Student: The target is a ubiquitin-like domain-containing protein from Rotaria, possibly just one domain of it: MYFLVLFEPTGERIIYQNEKPSETVTVKDLLEWITDRFHFETGTGEIGNRRLSLLYDNTELQLHWFLRDINIRFGATVKCAVIEG

The starting binder is a nanobody, numbered sequentially along its chain: QVQLQESGGGLVQAGGSLRLSCAASGRTSSIYSMGWFRQAPGKEREFVAAIRWSSGSTKYVDSVKGRFTISRDNSKNTVYLEMNSLKPEDTAVYYCGAFVYITDSSGNEVLELYWGQGTQVTVSS

Predicted starting complex, target first:
């Protein structure tokens, strides 16, 4: 499985590549992998709830979905976005 | 909702030490990670350190490695930043941040980011 992750808060990009996609890898697992890798800049002092979401083909991916069932195209872009709660 | 309260900031001479604390309260049962960020005057908030709540795994920005230690106390929902060998460049407001899993109104799990109010750290030369 091979695709780009765009971390929208910073514009940074990283390649997600999983050579073992047969496991029960979820959208939640992907989001955790992303949050471990990006420096997150939030601007000046905003306080309040901010939801971090993954988007593919303009669809918000639900955390419980299995990554293999989403059919992410080879070399596609998945966006990690901050959405107001 | 989750509330974060920082404490332990202050004025210290270069080479000195401080320990910051951040206590989480409210709906804290699903904290994924907590961490520290800082903002110097006229600059954007930058990452300092984070700790994965379940595993205790840590990450640091390069400029603080070997000088700062993040730790946690799960029983108190509290994260700590032990800052040693402080430099004037470490002067900033330090913010606690937390990634927390919340169930939305539709019953779906989502990951939310919460911020504290900040605590001032000033390192004099």
């Amino acid at each position: 499985m091979y695709f780009l992750v765009l971390f929208e808060p910073t514009g940074e990009r990283i390649i997600y590549q999983n050579e073992k996609p047969s496991e029960t890898v979820t959208v939640k697992d992907l989001l955790e992998w992303i949050t471990d890798r990006f420096h997150f800049e939030t601007g000046t002092g905003e306080i309040g709830n901010r939801r971090l979401s993954l988007l593919y083909d303009n669809t918000e991916l639900q955390l419980h979905w299995f990554l293999r069932d989403i059919n992410i195209r080879f070399g596609a872009t998945v966006k990690c976005a901050v959405i107001e709660g | 909702q989750v509330q974060l309260q920082e404490s332990g900031g202050g004025l210290v001479q270069a080479g000195g030490s401080l320990r910051l604390s951040c206590a989480a309260s409210g709906r804290t049962s699903s904290i994924y990670s907590m961490g520290w960020f800082r903002q110097a005057p006229g600059k954007e908030r930058e990452f300092v350190a984070a700790i994965r709540w379940s595993s205790g795994s840590t990450k640091y920005v390069d400029s603080v490695k070997g000088r700062f230690t993040i730790s946690r106390d799960n029983s108190k929902n509290t994260v700590y930043l032990e800052m040693n060998s402080l430099k004037p460049e470490d002067t900033a407001v330090y913010y606690c941040g937390a990634f927390v899993y919340i169930t939305d109104s539709s019953g779906n799990e989502v990951l939310e980011l919460y911020w504290g109010q900040g605590t001032q750290v000033t390192v004099s030369s």

Where does it sit?

Tutor: Against the target's helix from Lys28 to Arg37, the following loop containing His39 and Phe40, and the strand from Arg50 to Leu52. All structures and binding effects here are computational predictions, not measurements. Each step mutates the incumbent, the best binder so far.

Student: Do p.Phe99Ile, p.Leu111Glu and p.Tyr114Asn together make a stronger binder, a weaker one, or no change?

Tutor: Weaker, by prediction. In CDR3, Phe99 rests on target Thr35 and Leu52, Leu111 on target Leu31, and Tyr114 on target Asn49. The variant has no reliable pose, and this step cannot single out a cause.

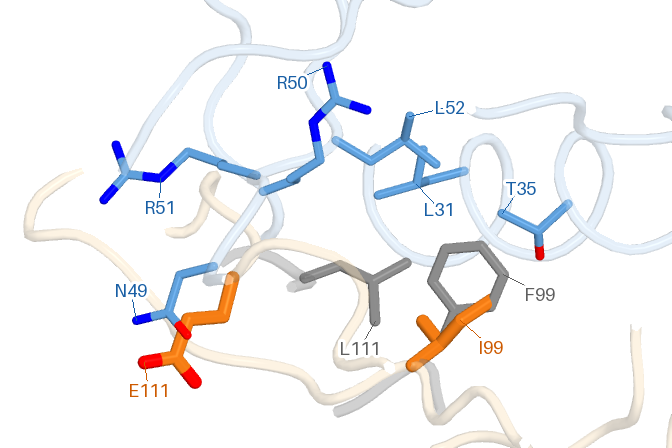
p.Leu111Glu and p.Phe99Ile overlaid on the incumbent's pose near target Leu31, Thr35 and Leu52, with old side chains gray, new ones orange and target residues blue. These views use one predicted model apiece and draw its polar contacts as dashes; the text counts only contacts that most of the models share.

Student: Should p.Tyr32Lys be avoided?

Tutor: No, it boosts predicted binding and becomes the incumbent. In CDR1, Tyr32 touches target Glu32 and hydrogen-bonds to Asp36. Lysine keeps the Glu32 contact, hydrogen-bonds to target Thr35 and forms a salt bridge with Asp36. Positive charge seems to suit this acidic helix face.

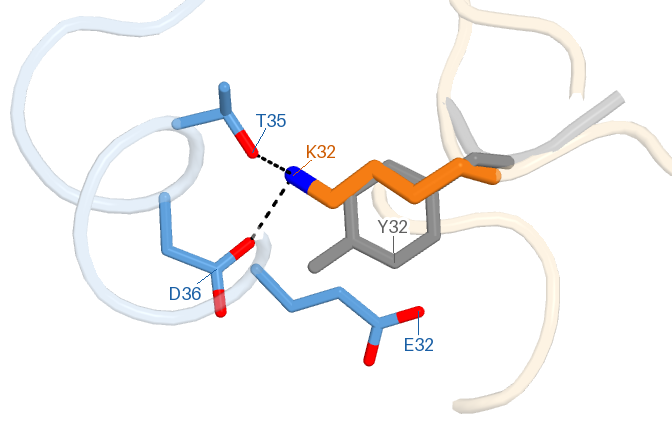
p.Tyr32Lys beside target Glu32, Thr35 and Asp36.

Student: Does p.Glu109Trp gain or lose affinity?

Tutor: It loses much of its predicted affinity. Glu109, in CDR3, forms a salt bridge with target Lys28 and touches Leu63. Tryptophan cannot pair charges, and the model finds no convincing placement.

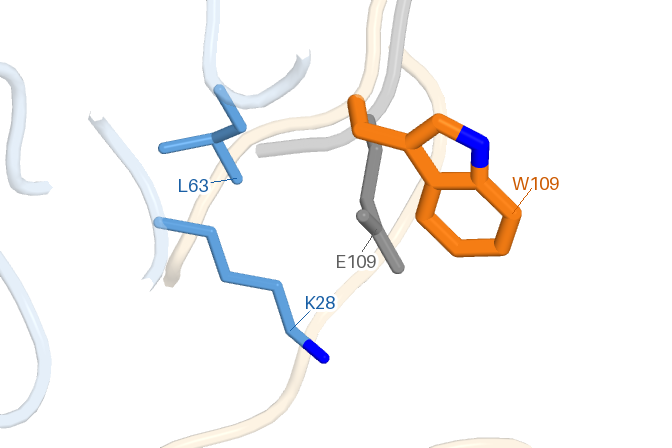
p.Glu109Trp beside target Lys28 and Leu63.

Student: Is p.Glu109Pro stronger, weaker or unchanged?

Tutor: Far weaker in the model, again with an uncertain pose. Proline also removes the charge facing target Lys28, and may constrain the loop.

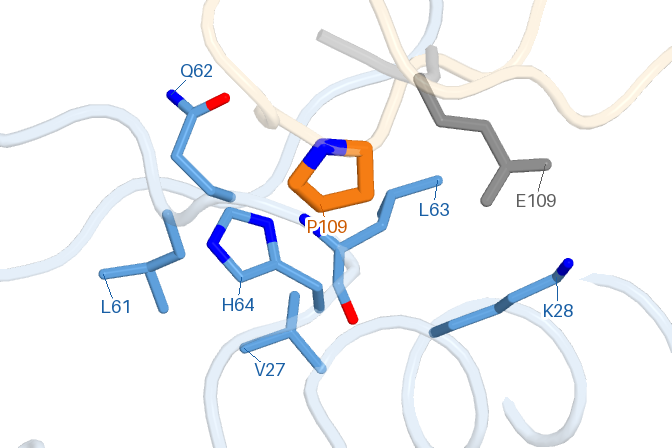
p.Glu109Pro overlaid on the incumbent's pose near target Lys28 and Leu63.

Student: Should p.Phe99Ile on its own be avoided?

Tutor: Yes, predicted binding drops sharply. The ring now lies against target Thr35, Phe40 and Leu52, while isoleucine yields no dependable pose. A shorter, branched side chain probably cannot span that surface.

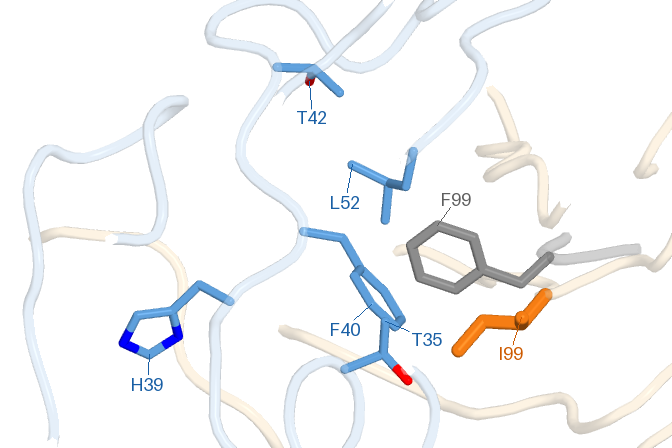
p.Phe99Ile among target Thr35, Phe40 and Leu52.

Student: Does affinity rise or fall with p.Tyr101Gln?

Tutor: It is predicted to fall steeply. Tyr101, in CDR3, lies against target Lys28, Glu32 and Leu63 and hydrogen-bonds to Glu32. With glutamine the placement is uncertain; it can hydrogen-bond, but presumably cannot replace the ring's broad packing.

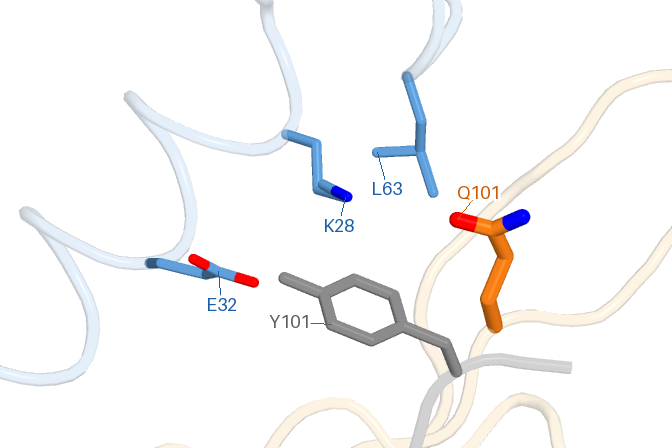
p.Tyr101Gln beside target Lys28, Glu32 and Leu63.

Student: Where does p.Ala98Met belong: stronger, weaker or no change?

Tutor: No real change is predicted, so the incumbent stays. Ala98, at the start of CDR3, only grazes target Phe40, and methionine finds no lasting contact.

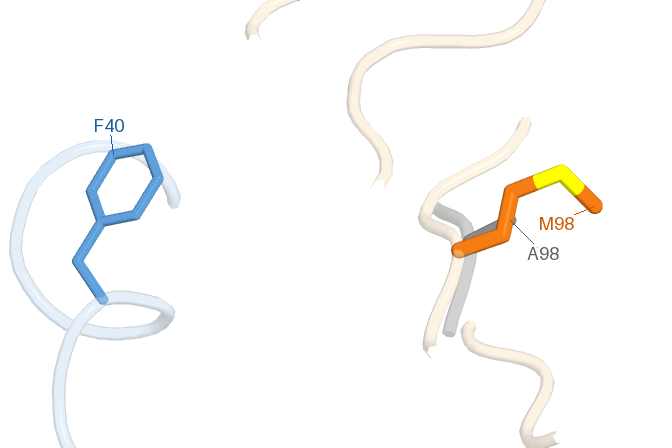
p.Ala98Met near target Phe40.

Student: Should I avoid combining p.Ser33Ala, p.Glu109Asp and p.Leu111Ile?

Tutor: Yes, computed binding drops heavily, with no trustworthy pose. Ser33, in CDR1, just brushes target Phe40. Aspartate keeps the charge but has less reach toward target Lys28, and isoleucine reshapes the side chain facing target Leu31. Their effects cannot be separated here.

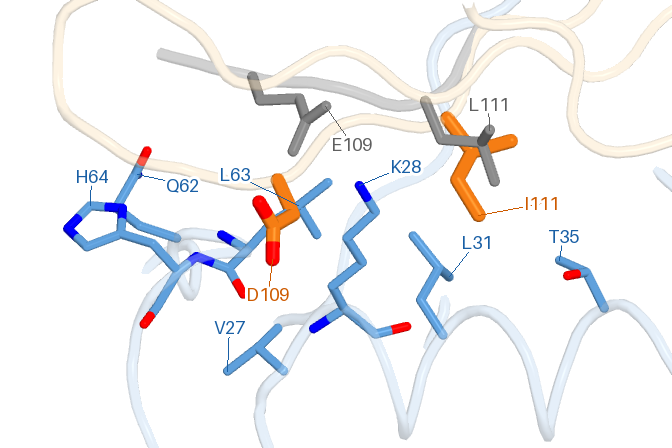
p.Leu111Ile and p.Glu109Asp overlaid on the incumbent's pose near target Lys28, Leu31 and Leu63.

Student: Is p.Leu111Arg a gain or a loss?

Tutor: A large predicted loss. Leu111 meets target Leu31, and its backbone hydrogen-bonds with that of target Leu52. Arginine leaves the pose unresolved, plausibly because a long, charged side chain fits this hydrophobic spot poorly.

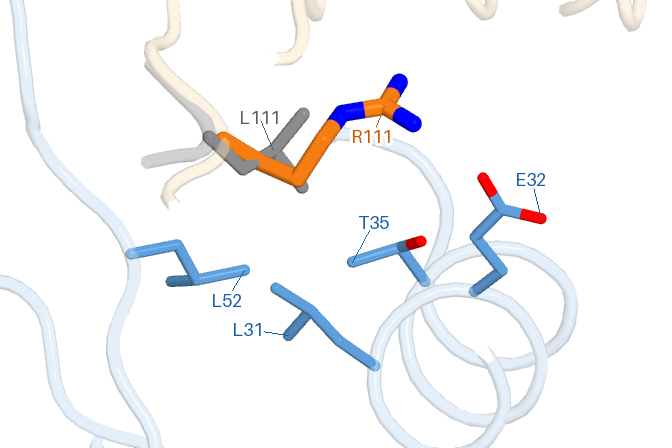
p.Leu111Arg overlaid on the incumbent's pose near target Leu31, Thr35 and Leu52.

Student: How would you sort the combination of p.Gly35Phe, p.Phe99Tyr and p.Ile102Val?

Tutor: As a stronger predicted binder, and all three carry forward. In CDR1, Gly35 hardly reaches target Phe40, whereas Phe35 packs against target His39. Tyr99 keeps target Thr35 and Leu52, trades Phe40 for His39, and hydrogen-bonds to the Phe38 backbone. CDR3 position 102 makes no steady contact either way.

Elsewhere, binder Ala50 gains target His39, Lys59 bonds to the target's Arg37 backbone and Glu112 meets target Arg50, while Tyr95 loses target Ile47. Enclosing His39 may explain the gain, but no mutation earns individual credit.

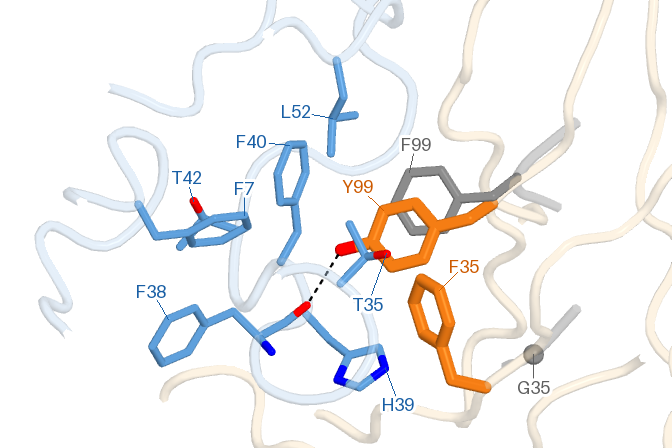
p.Phe99Tyr and p.Gly35Phe around target Thr35, Phe38, His39 and Leu52.

Student: Should the trio p.Lys59Trp, p.Tyr101Glu and p.Leu111Trp be avoided?

Tutor: Yes, modelled binding drops sharply and no pose is convincing. CDR2 gives up the lysine bonding to the target's Arg37 backbone, an acid replaces the ring beside acidic target Glu32, and tryptophan may crowd target Leu31. Any of these could contribute.

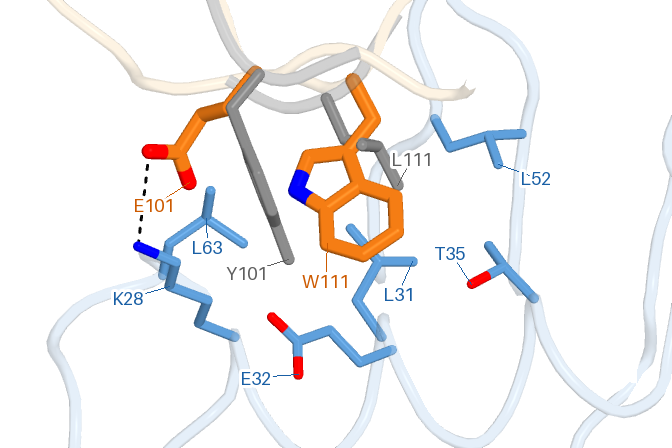
p.Leu111Trp and p.Tyr101Glu near target Lys28, Leu31 and Glu32.

Student: Does p.Tyr99Ile gain or lose affinity?

Tutor: It loses heavily in the prediction, with no settled pose. Isoleucine lacks both the ring spanning target Thr35, His39 and Leu52 and a hydroxyl to offer the Phe38 backbone. Again, the position appears to need an aromatic.

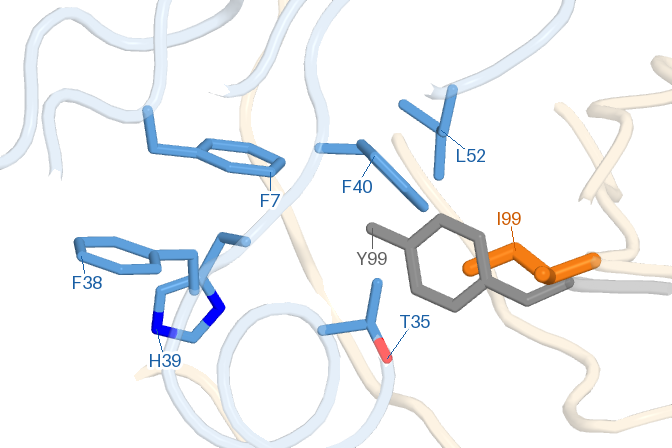
p.Tyr99Ile among target Thr35, Phe38, His39 and Leu52.

Student: Is p.Glu109Met stronger, weaker or the same?

Tutor: Much weaker, as computed. Methionine packs against target Lys28 and Leu63, but the salt bridge disappears, as does binder Ala50's contact with target His39. Packing apparently cannot substitute for the charge pair.

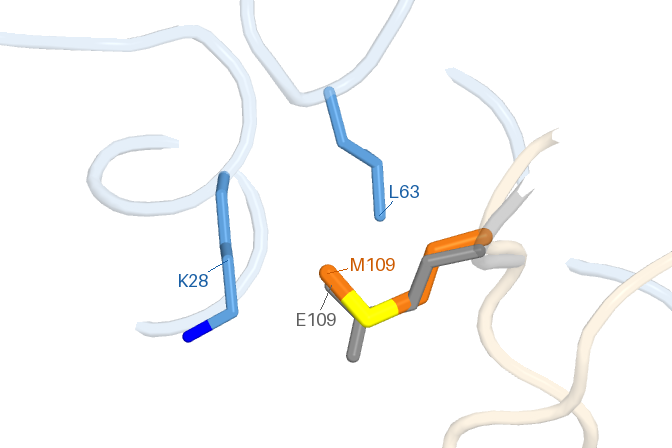
p.Glu109Met beside target Lys28 and Leu63.

Student: Is p.Ala50Asn one to avoid?

Tutor: Not necessarily; it is predicted to be about neutral and is not kept. In CDR2, Ala50 touches target His39, while asparagine has no steady partner. Binder Phe35 also loses His39, and Lys59 and Tyr99 lose their bonds to the target backbone. New contacts from framework Glu44 and Arg45, around target Gly43 and Gly45, may compensate.

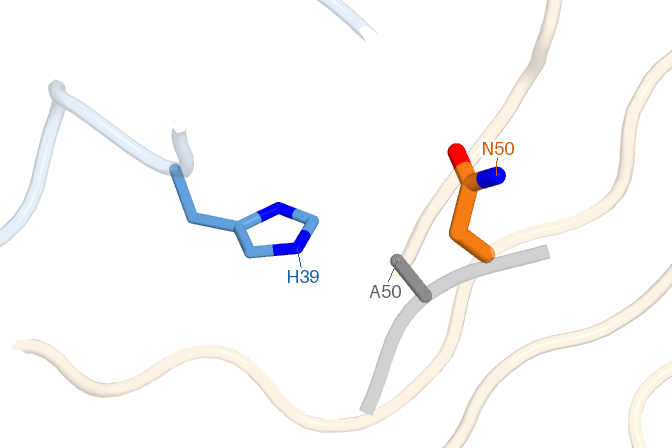
p.Ala50Asn near target His39.

Student: Does p.Phe35Tyr raise or lower affinity?

Tutor: Neither appreciably, in the model, so phenylalanine stays. Both rings rest on target His39, and the hydroxyl adds no new contact.

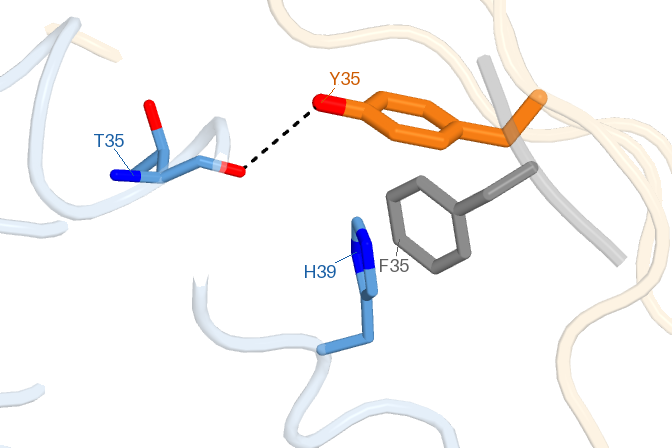
p.Phe35Tyr beside target Thr35 and His39.

Student: Does p.Leu111Ile alone make it stronger, weaker or no different?

Tutor: Far weaker by prediction. Isoleucine keeps target Leu31 and the backbone bond with target Leu52, and even adds packing on Leu52, though binder Ala50 loses target His39. The contacts do not explain so large a drop; leucine's exact shape may matter.

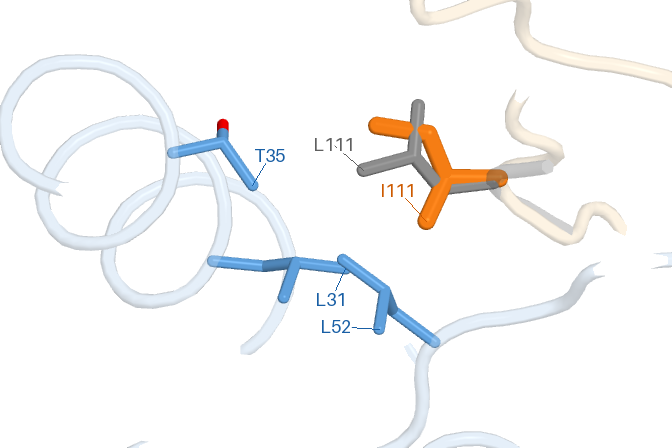
p.Leu111Ile among target Leu31, Thr35 and Leu52.

Student: Should p.Leu113Ala be avoided?

Tutor: No, it improves predicted binding and is kept. At this CDR3 position, both leucine and alanine touch target Phe40 and hydrogen-bond through their backbone to target Arg50. Those unchanged contacts leave the gain unexplained, though a smaller side chain might ease crowding.

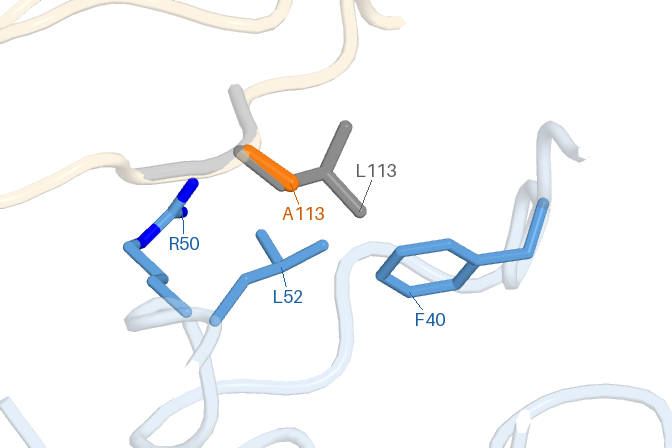
p.Leu113Ala near target Phe40, Arg50 and Leu52.

Student: Which design is best overall?

Tutor: This incumbent, carrying p.Tyr32Lys, p.Gly35Phe, p.Phe99Tyr, p.Ile102Val and p.Leu113Ala. It has a confidently modelled interface and far better predicted binding than the start: QVQLQESGGGLVQAGGSLRLSCAASGRTSSIKSMFWFRQAPGKEREFVAAIRWSSGSTKYVDSVKGRFTISRDNSKNTVYLEMNSLKPEDTAVYYCGAYVYVTDSSGNEVLEAYWGQGTQVTVSS

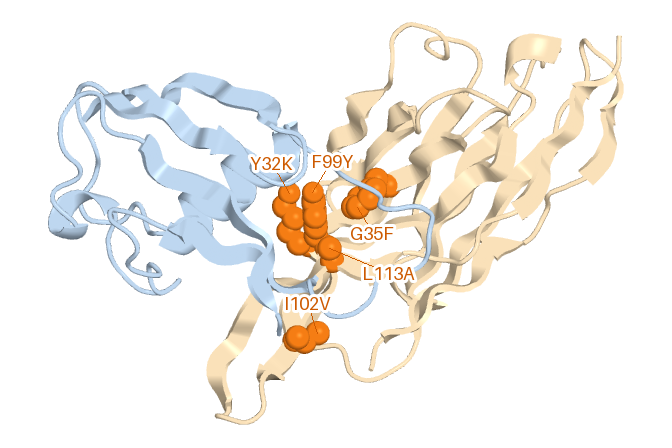
The final complex, with the target pale blue, the binder pale orange and side chains that differ from the start as orange spheres.

Student: What does this target want from a binder?

Tutor: The predictions favor matched charges along its helix: binder Lys32 and Arg52 facing target Glu32 and Asp36, and binder Glu109 facing target Lys28. They favor aromatics too: Tyr99 across target Thr35, His39, Phe40 and Leu52, Tyr101 against target Lys28 and Glu32, and phenylalanine or tyrosine at binder position 35 beside target His39.

Along the target's strand, CDR3 makes backbone hydrogen bonds to Leu52 and Arg50, and does best with leucine at 111 and a small alanine at 113. Binder positions 50 and 98 tolerate the substitutions tried. The predictions argue against removing the rings at 99 or 101, dropping the charge at 109, or replacing Leu111, even with isoleucine.